Engineer: The target is a bacterial cold-shock protein: MATGVVKWFDGRKGYGFIMGPGGQDVFVHYSALVCDGFKVLRQGQEVEYDMHSTSKGLQALAVRALKRRATTAASQV

The starting nanobody, numbered sequentially rather than by an antibody scheme, is: QVQLVESGGGLVQPGGSLRLSCAASGIIFIINSMGWYRQAPGKQRELVARSLRPGVTEYADSVKGRFTISRDNDKSTVYLQMNSLKPEDTAVYYCNIEEPLFTSRGTENSWGQGTQVTVSS

Predicted starting complex, target first:
């Protein structure tokens, strides 16, 4: 289980990248999204996912949006 | 390592129909955009139709309403149904698969050898 922020996602082609550990790009395809409806992500969306190392690079599976992204906990800076 | 084999081309009279097929081997990933391009003598290769993901397709204006792209992911095959063919549709038709890179923003393209479609004037 890893968490990250969506770097970009192309809704028409159905893929993009998550900013992973150490700044590594993690590929995400819409088929890996755990959600209802048309599967898309937005730039800046916080997600949790399973990170897999493949011959083509890092890939995210079981990608789930973290709820209530827009509200920052008021406190710690 | 991806191999693309087009079929279904030939000679047809104006108003006729053809169905092109492109069988891909070495890849069965739904992560790829698949499509058809064409090139007539002395012209640049142009997009005809592309299936980006289920439910998302693109067509050249010149073929809208006449051509239909479809894909069968289980058979790794993309089809182009061409109806109401016109002499200006005469070209070599190429199957294309566009694979996203996993390490950077970008793609790799694979092309078939092409199939000739000739619509007699």
């Amino acid at each position: 289980m890893a968490t990250g922020v969506v770097k970009w996602f192309d809704g028409r082609k159905g893929y993009g990248f998550i900013m992973g550990p150490g700044g590594q790009d993690v590929f995400v395809h819409y088929s890996a999204l755990v959600c209802d409806g048309f599967k898309v992500l937005r730039q800046g969306q916080e997600v949790e996912y399973d990170m897999h190392s493949t011959s083509k690079g890092l890939q995210a599976l079981a990608v789930r949006a973290l709820k209530r992204r827009a509200t920052t906990a008021a406190s710690q800076v | 390592q991806v191999q693309l084999v087009e079929s279904g081309g030939g000679l047809v009279q104006p108003g006729g129909s053809l169905r092109l097929s492109c069988a891909a081997s070495g890849i069965i990933f739904i992560i790829n955009s698949m499509g058809w391009y064409r090139q007539a003598p002395g012209k640049q290769r142009e997009l005809v139709a592309r299936s980006l993901r289920p439910g998302v397709t693109e067509y050249a204006d010149s073929v809208k309403g006449r051509f239909t792209i479809s894909r069968d992911n289980d058979k790794s095959t993309v089809y182009l149904q061409m109806n109401s063919l016109k002499p200006e549709d005469t070209a070599v038709y190429y199957c294309n698969i566009e694979e996203p890179l996993f390490t950077s923003r970008g793609t790799e393209n694979s092309w078939g050898q092409g199939t000739q479609v000739t619509v007699s004037s």

Analyst: Every structure and binding effect here is computed, not measured.

Engineer: The first round pairs I31H with R105G. Binder I31 rests on target H29, and binder R105 on target W8. How do these mutations alter recognition?

Analyst: Predicted recognition is essentially unchanged, so the starting design remains the current lead. H31 adds hydrogen bonds to target H29 and Y30, while G105 only grazes target W8 and F17. At target K56, binder E99 gains a salt bridge and binder P100 loses a backbone hydrogen bond. The gains and losses may cancel.

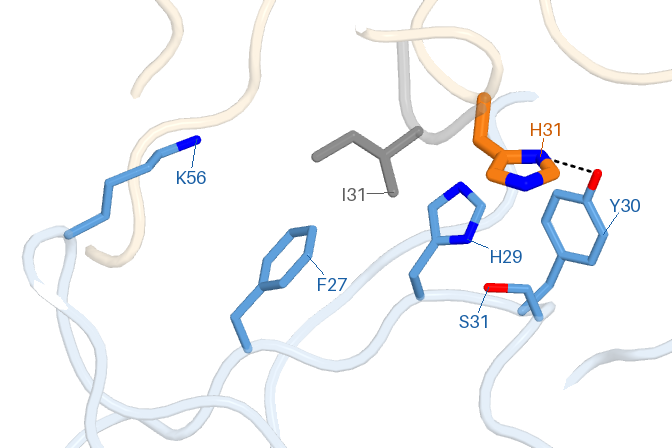
I31H near target H29 and Y30, with the old side chain gray, the new one orange and target residues blue. Throughout, dashed lines are the polar contacts of just the one model drawn; the text follows the consensus of the predictions, so the two can differ.

Engineer: Binder P54 lies against target Y30, and binder V56 against target R12 and F38. Will the target be bound less tightly after P54V and V56I?

Analyst: No, about equally tightly in the prediction, and neither is kept. V54 hardly reaches Y30, and I56 holds R12 but leaves F38. The salt bridge from binder E99 to target K56 appears again, perhaps offsetting the thinner packing.

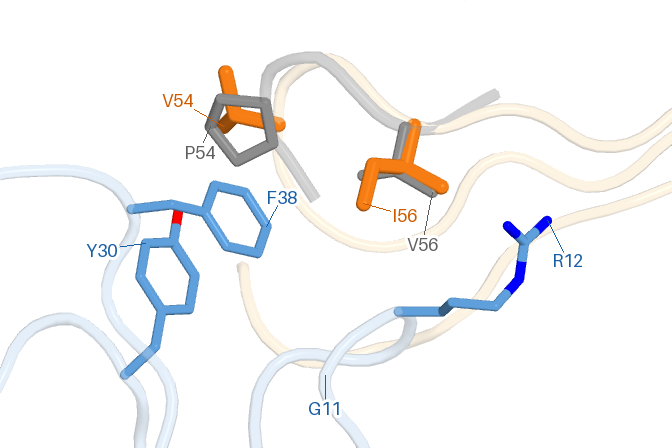
P54V and V56I beside target R12, Y30 and F38.

Engineer: Statement: P54F and R105Y, putting aromatic rings at the contacts with target Y30 and W8, would impair recognition. True?

Analyst: True, predicted recognition is severely impaired, and both are dropped. No reliable binding arrangement emerges. A large ring may not fit where compact proline sat, but either mutation could be responsible.

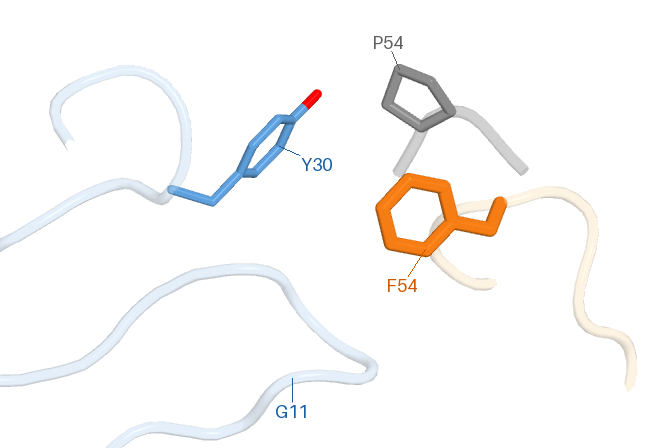
P54F with target G11 and Y30.

Engineer: Next come R53G, E99D and F102N. Binder R53 hydrogen-bonds to the backbone of target G11 and K39 and leans on R12, G14, Y30 and F38. Binder E99 skims target K56, and binder F102 covers target F27, K56, G57 and Q59. What's the binding outcome?

Analyst: A large predicted reduction, so the current lead stands. The model cannot place this variant with confidence. Stripping away both arginine's hydrogen bonds and phenylalanine's broad surface plausibly removes two anchors at once.

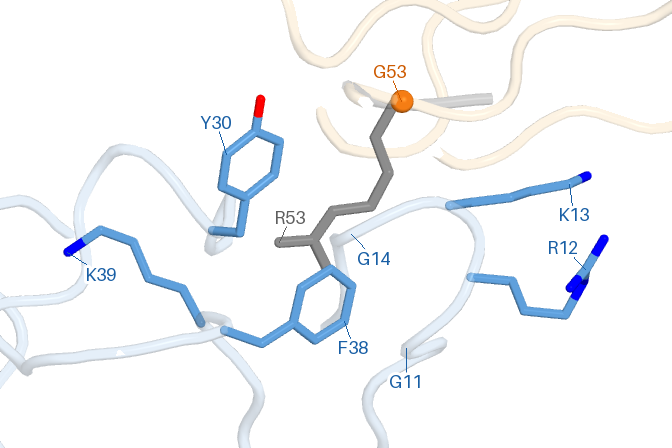
R53G, overlaid on the earlier design's pose, among target G11, R12, Y30, F38 and K39.

Engineer: Binder S33 only brushes target K13. Is S33I, together with V56I by target R12 and F38 and R105G by target W8, expected to increase affinity?

Analyst: Yes, an increase is expected, and all three enter the current lead. I33 packs against K13, probably using the hydrocarbon stretch of that lysine. I56 keeps R12, G105 grazes target W8 and F17, and binder E99 pairs with target K56. The last two mutations appeared in neutral rounds, which points toward S33I without isolating it.

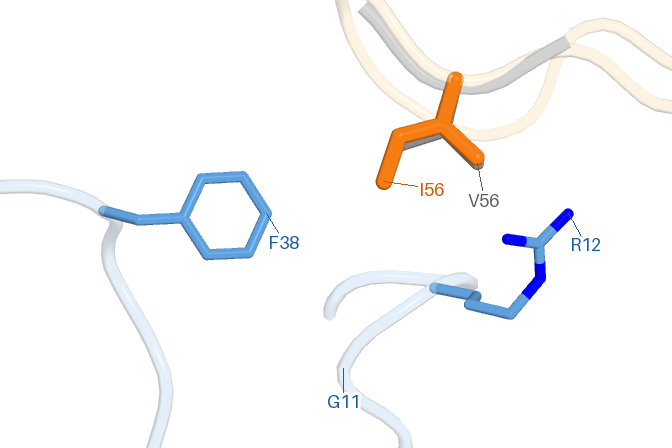
V56I near target G11, R12 and F38.

Engineer: Would you expect R53Y and I56R to help the binder engage? They replace the arginine bonded to the target's backbone and the isoleucine on target R12.

Analyst: No, they should hinder engagement greatly, and both are discarded. There is no dependable complex to inspect. Tyrosine likely cannot reproduce arginine's hydrogen bonding, and R56 would bring positive charge close to target R12.

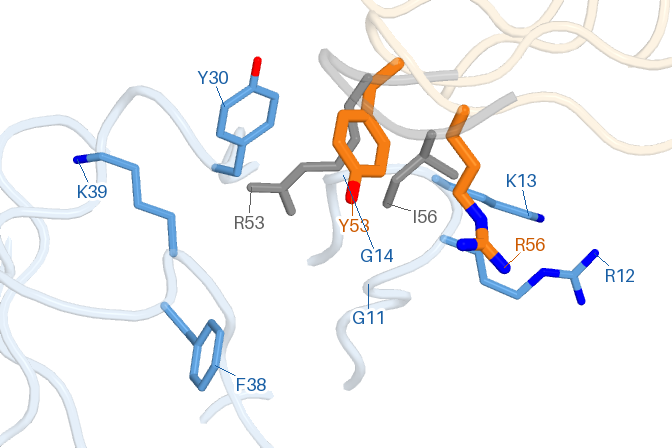
R53Y and I56R around target G11, R12, F38 and K39.

Engineer: How do R53F and L101R alter recognition? Binder R53 reaches target G11 and K39, while binder L101 has only slight contact with target F17 and F27.

Analyst: Predicted recognition worsens sharply, with no convincing placement, so the current lead stays. Phenylalanine's side chain cannot donate hydrogen bonds, and R101 adds charge by an aromatic patch near target K56. Either could contribute.

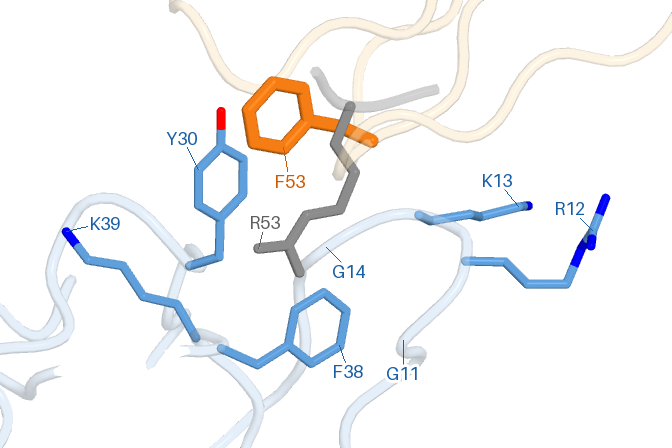
R53F with target G11, R12, Y30 and K39.

Engineer: Binder P100 sits on target Y15 and F27, L101 skims target F17 and F27, and G105 skims target W8 and F17. Will binding be less tight after P100V, L101F and G105V?

Analyst: Yes, less tight by prediction, and none is retained. V100 keeps proline's partners, F101 meets target K56, and V105 has no lasting contact. Binder I31 gains target F27, but binder E99 loses its salt bridge. Replacing both proline and glycine may disturb the shape of this loop, CDR3.

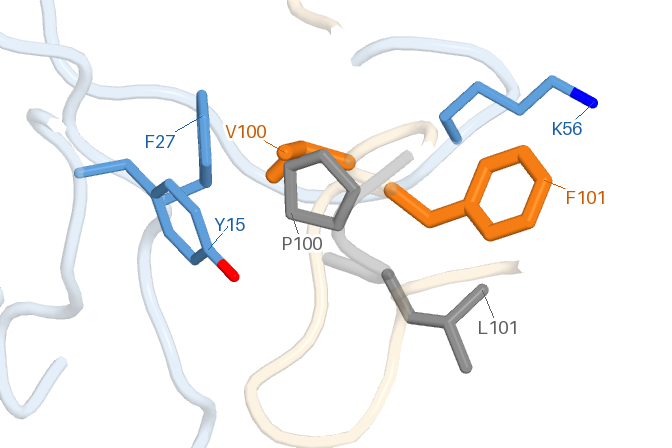
P100V and L101F beside target Y15, F27 and K56.

Engineer: Binder E99 pairs with target K56, and binder F102 spans target F27, K56, G57 and Q59. Statement: E99D with F102I would impair recognition. True?

Analyst: True, the model predicts impairment, so both are left behind. D99 makes no stable contact, and I102 keeps the other partners but loses Q59. Both side chains are shorter, and probably lack the reach.

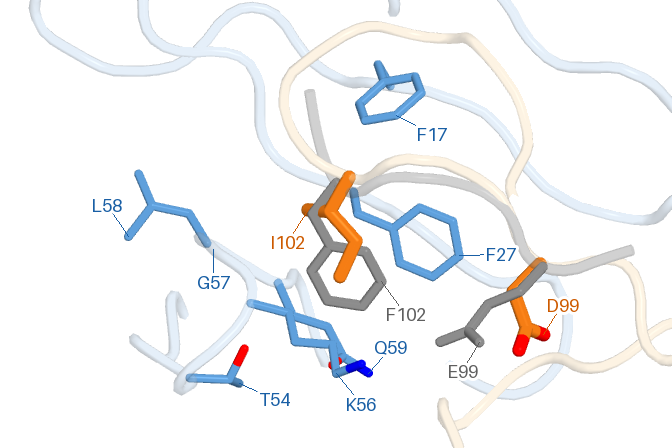
E99D and F102I near target F27, K56, G57 and Q59.

Engineer: What's the binding outcome of L52E and P54Y? Binder L52 lies along target R12 and K13, and binder P54 against target Y30.

Analyst: A steep predicted reduction, leaving the current lead in place and the variant's position uncertain. Glutamate looks complementary to those positive residues, but leucine may serve by covering their hydrocarbon stems. A bulky ring at binder position 54 is also a suspect again.

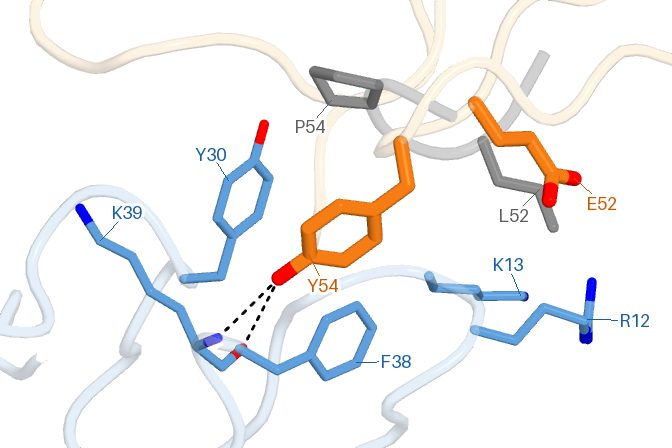
L52E and P54Y with target R12, K13 and Y30.

Engineer: Are R53W, I56T and F102M expected to increase affinity? They change the binder's contacts with the target's G11 and K39 backbone, its R12, and its F27 patch, respectively.

Analyst: No, a large decrease is expected, and all are dropped. No trustworthy pose results. Tryptophan is probably a poor substitute for arginine's slender shape and charged tip, though the other two mutations may share the blame.

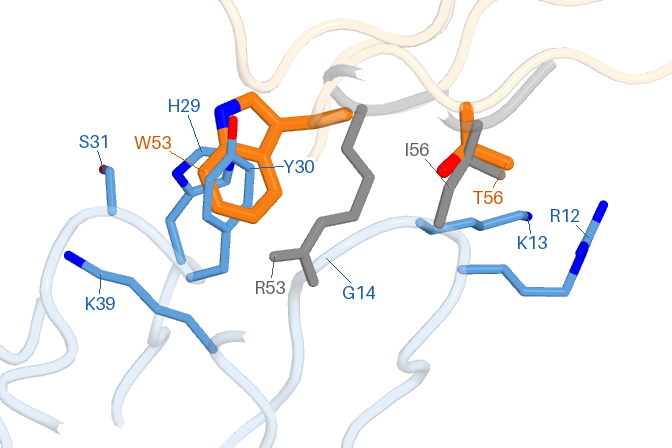
R53W and I56T, superimposed on the earlier design's pose, near target R12, K13, Y30 and K39.

Engineer: Binder P54 touches target Y30, E98 forms a salt bridge with target K13, and L101 grazes target F17 and F27. Would you expect P54A, E98R and L101S to help?

Analyst: No, they should hinder engagement, so nothing carries forward. A54 makes a backbone hydrogen bond to Y30, S101 stays marginal, and R98 loses hold of the target. Binder I31 and R53 gain some packing, and binder R50 moves away from like-charged K13. The charge reversal at 98 plausibly outweighs those gains.

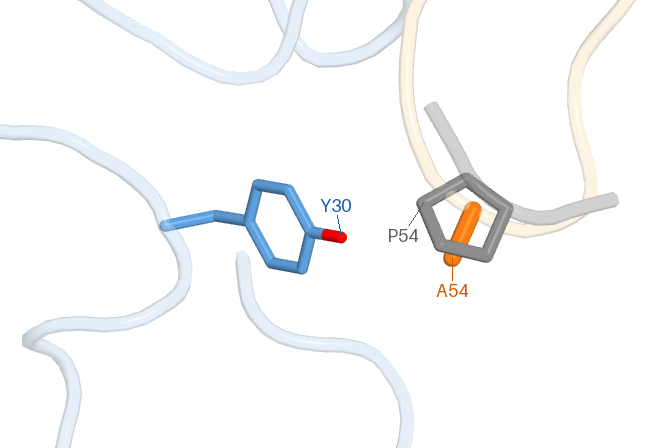
P54A beside target Y30.

Engineer: How do P54T and E58K alter recognition? One changes the contact with target Y30, the other a salt bridge to target R12.

Analyst: Recognition is predicted to worsen greatly, with no credible docking, and the current lead holds. Lysine would turn attraction to R12 into repulsion. That seems the likelier cause, since valine, similar in size to threonine, was tolerated at 54.

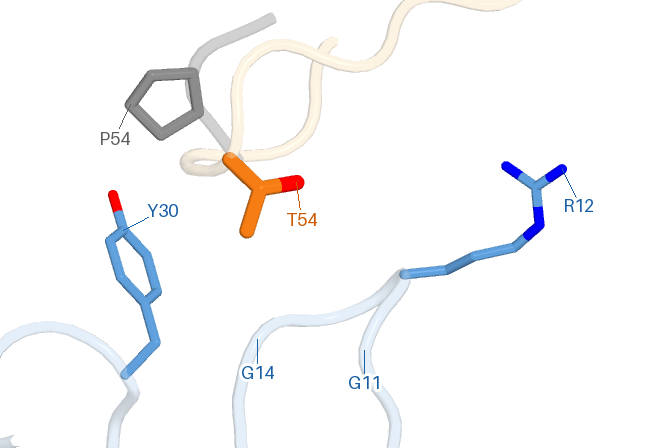
P54T near target G11, R12 and Y30.

Engineer: Will binding be less tight after L52M and L101N? The first leucine lines target R12 and K13, and the second just reaches target F17 and F27.

Analyst: No, the prediction is tighter binding, and both join the current lead. M52 keeps the same partners and N101 only skims F17. Binder I33 gains target Y15, while binder R53 adds packing on K13 and a backbone-to-backbone hydrogen bond with R12. Flexible methionine may let its loop settle closer, though neither mutation is isolated. The gain comes despite binder E99 losing its salt bridge and binder F102 leaving target Q59.

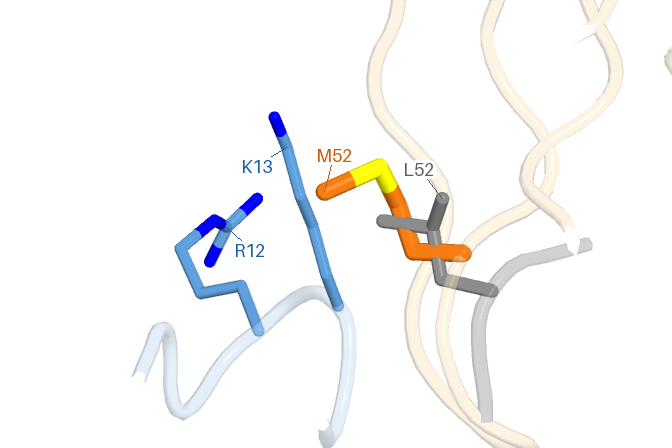
L52M alongside target R12 and K13.

Engineer: Binder R50 sits near like-charged target K13, and binder G106 brushes target W8 and F17. Statement: R50L with G106T would impair recognition. True?

Analyst: True, predicted recognition is impaired, and neither is kept. L50 makes no consistent contact, T106 remains peripheral, and binder S104 loses its backbone hydrogen bond to target K7. Threonine may restrict the loop enough to outweigh any relief from repulsion.

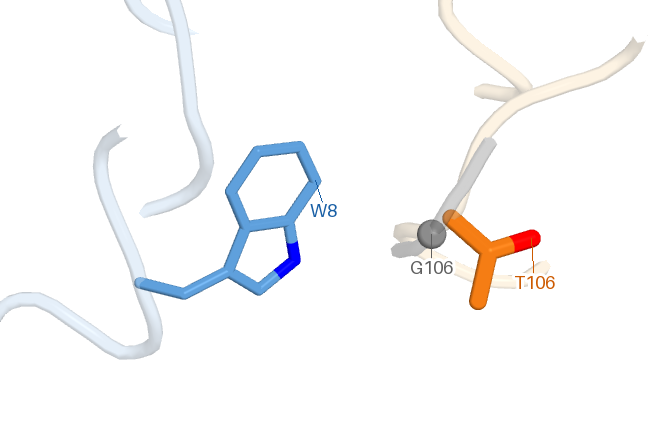
G106T next to target W8.

Engineer: What's the binding outcome of I31S, R53F and T57W? Binder I31 rests on target F27 and H29, R53 grips the target's G11 to G14 loop plus Y30, F38 and K39, and T57 grazes target R12.

Analyst: A predicted reduction, so the current lead is unchanged. S31 hydrogen-bonds to H29 but gives up packing, and W57 hardly touches R12. F53 keeps the backbone bond to R12 and packs against R12 and Y30, but the bonds to G11 and K39 vanish. Binder E98 also loses packing on target K13. Phenylalanine can therefore fit at 53, but apparently does only part of arginine's job.

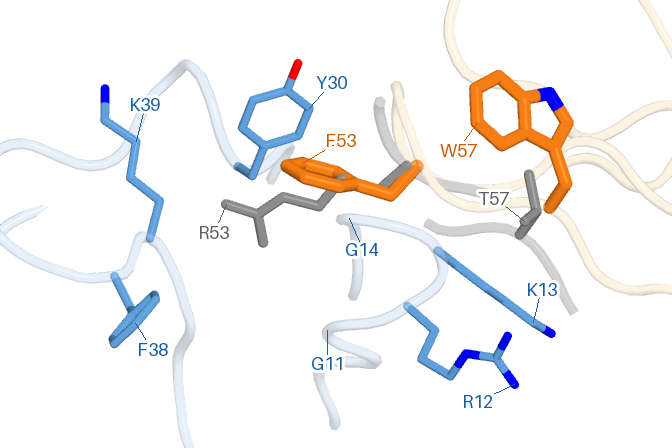
R53F and T57W among target G11, R12, Y30 and K39.

Engineer: Are I28F and I31H expected to increase affinity? Binder I28 skims target K56, and binder I31 lies on target F27 and H29.

Analyst: Yes, an increase is expected, and both enter the current lead. H31 keeps the packing and adds a hydrogen bond to H29, combining what isoleucine and serine offered separately. F28 still only brushes K56, and binder F102 gains target L58. I31H appeared in the neutral first round, so any benefit may depend on the surrounding mutations.

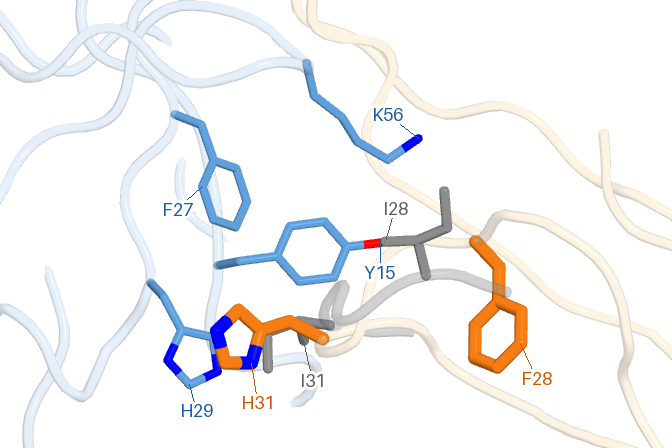
I28F and I31H near target F27, H29 and K56.

Engineer: Which design is best overall?

Analyst: This last one, with a confidently modelled interface and far better predicted binding than the start. It carries I28F, I31H, S33I, L52M, V56I, L101N and R105G: QVQLVESGGGLVQPGGSLRLSCAASGIFFIHNIMGWYRQAPGKQRELVARSMRPGITEYADSVKGRFTISRDNDKSTVYLQMNSLKPEDTAVYYCNIEEPNFTSGGTENSWGQGTQVTVSS

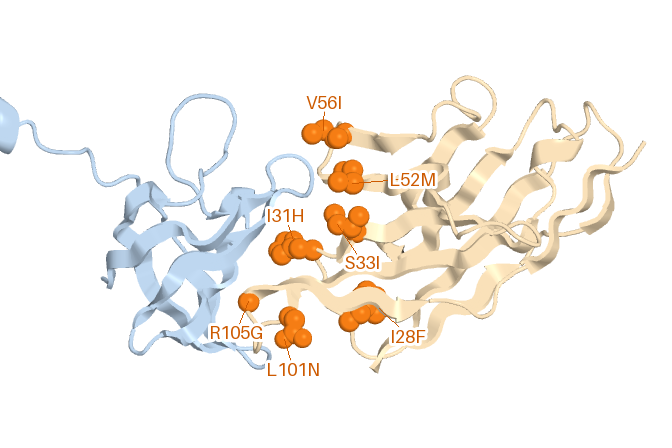
The final complex, with the target pale blue, the binder pale orange and side chains that differ from the start as orange spheres.

Engineer: What does this target want from a binder?

Analyst: The predictions favor arginine at binder position 53, bonding to the backbone of target G11 and K39, since every variant replacing it fared worse. Around target R12 and K13, they favor nonpolar side chains at binder 33, 52 and 56, with glutamates at 58 and 98 meeting the charges.

On the target's aromatic face, they favor binder P100 and F102 against F27 and its neighbours, H31 at target H29, and compact proline at 54 against target Y30. Small glycines at 105 and 106 seem to suit the loop near target W8, with G105 bonding through its backbone to target W8 and D25.

They argue against rings at binder 54, a smaller side chain at 102, and new positive charge facing target R12 or K13. Because the mutations always came in groups, each preference is an inference.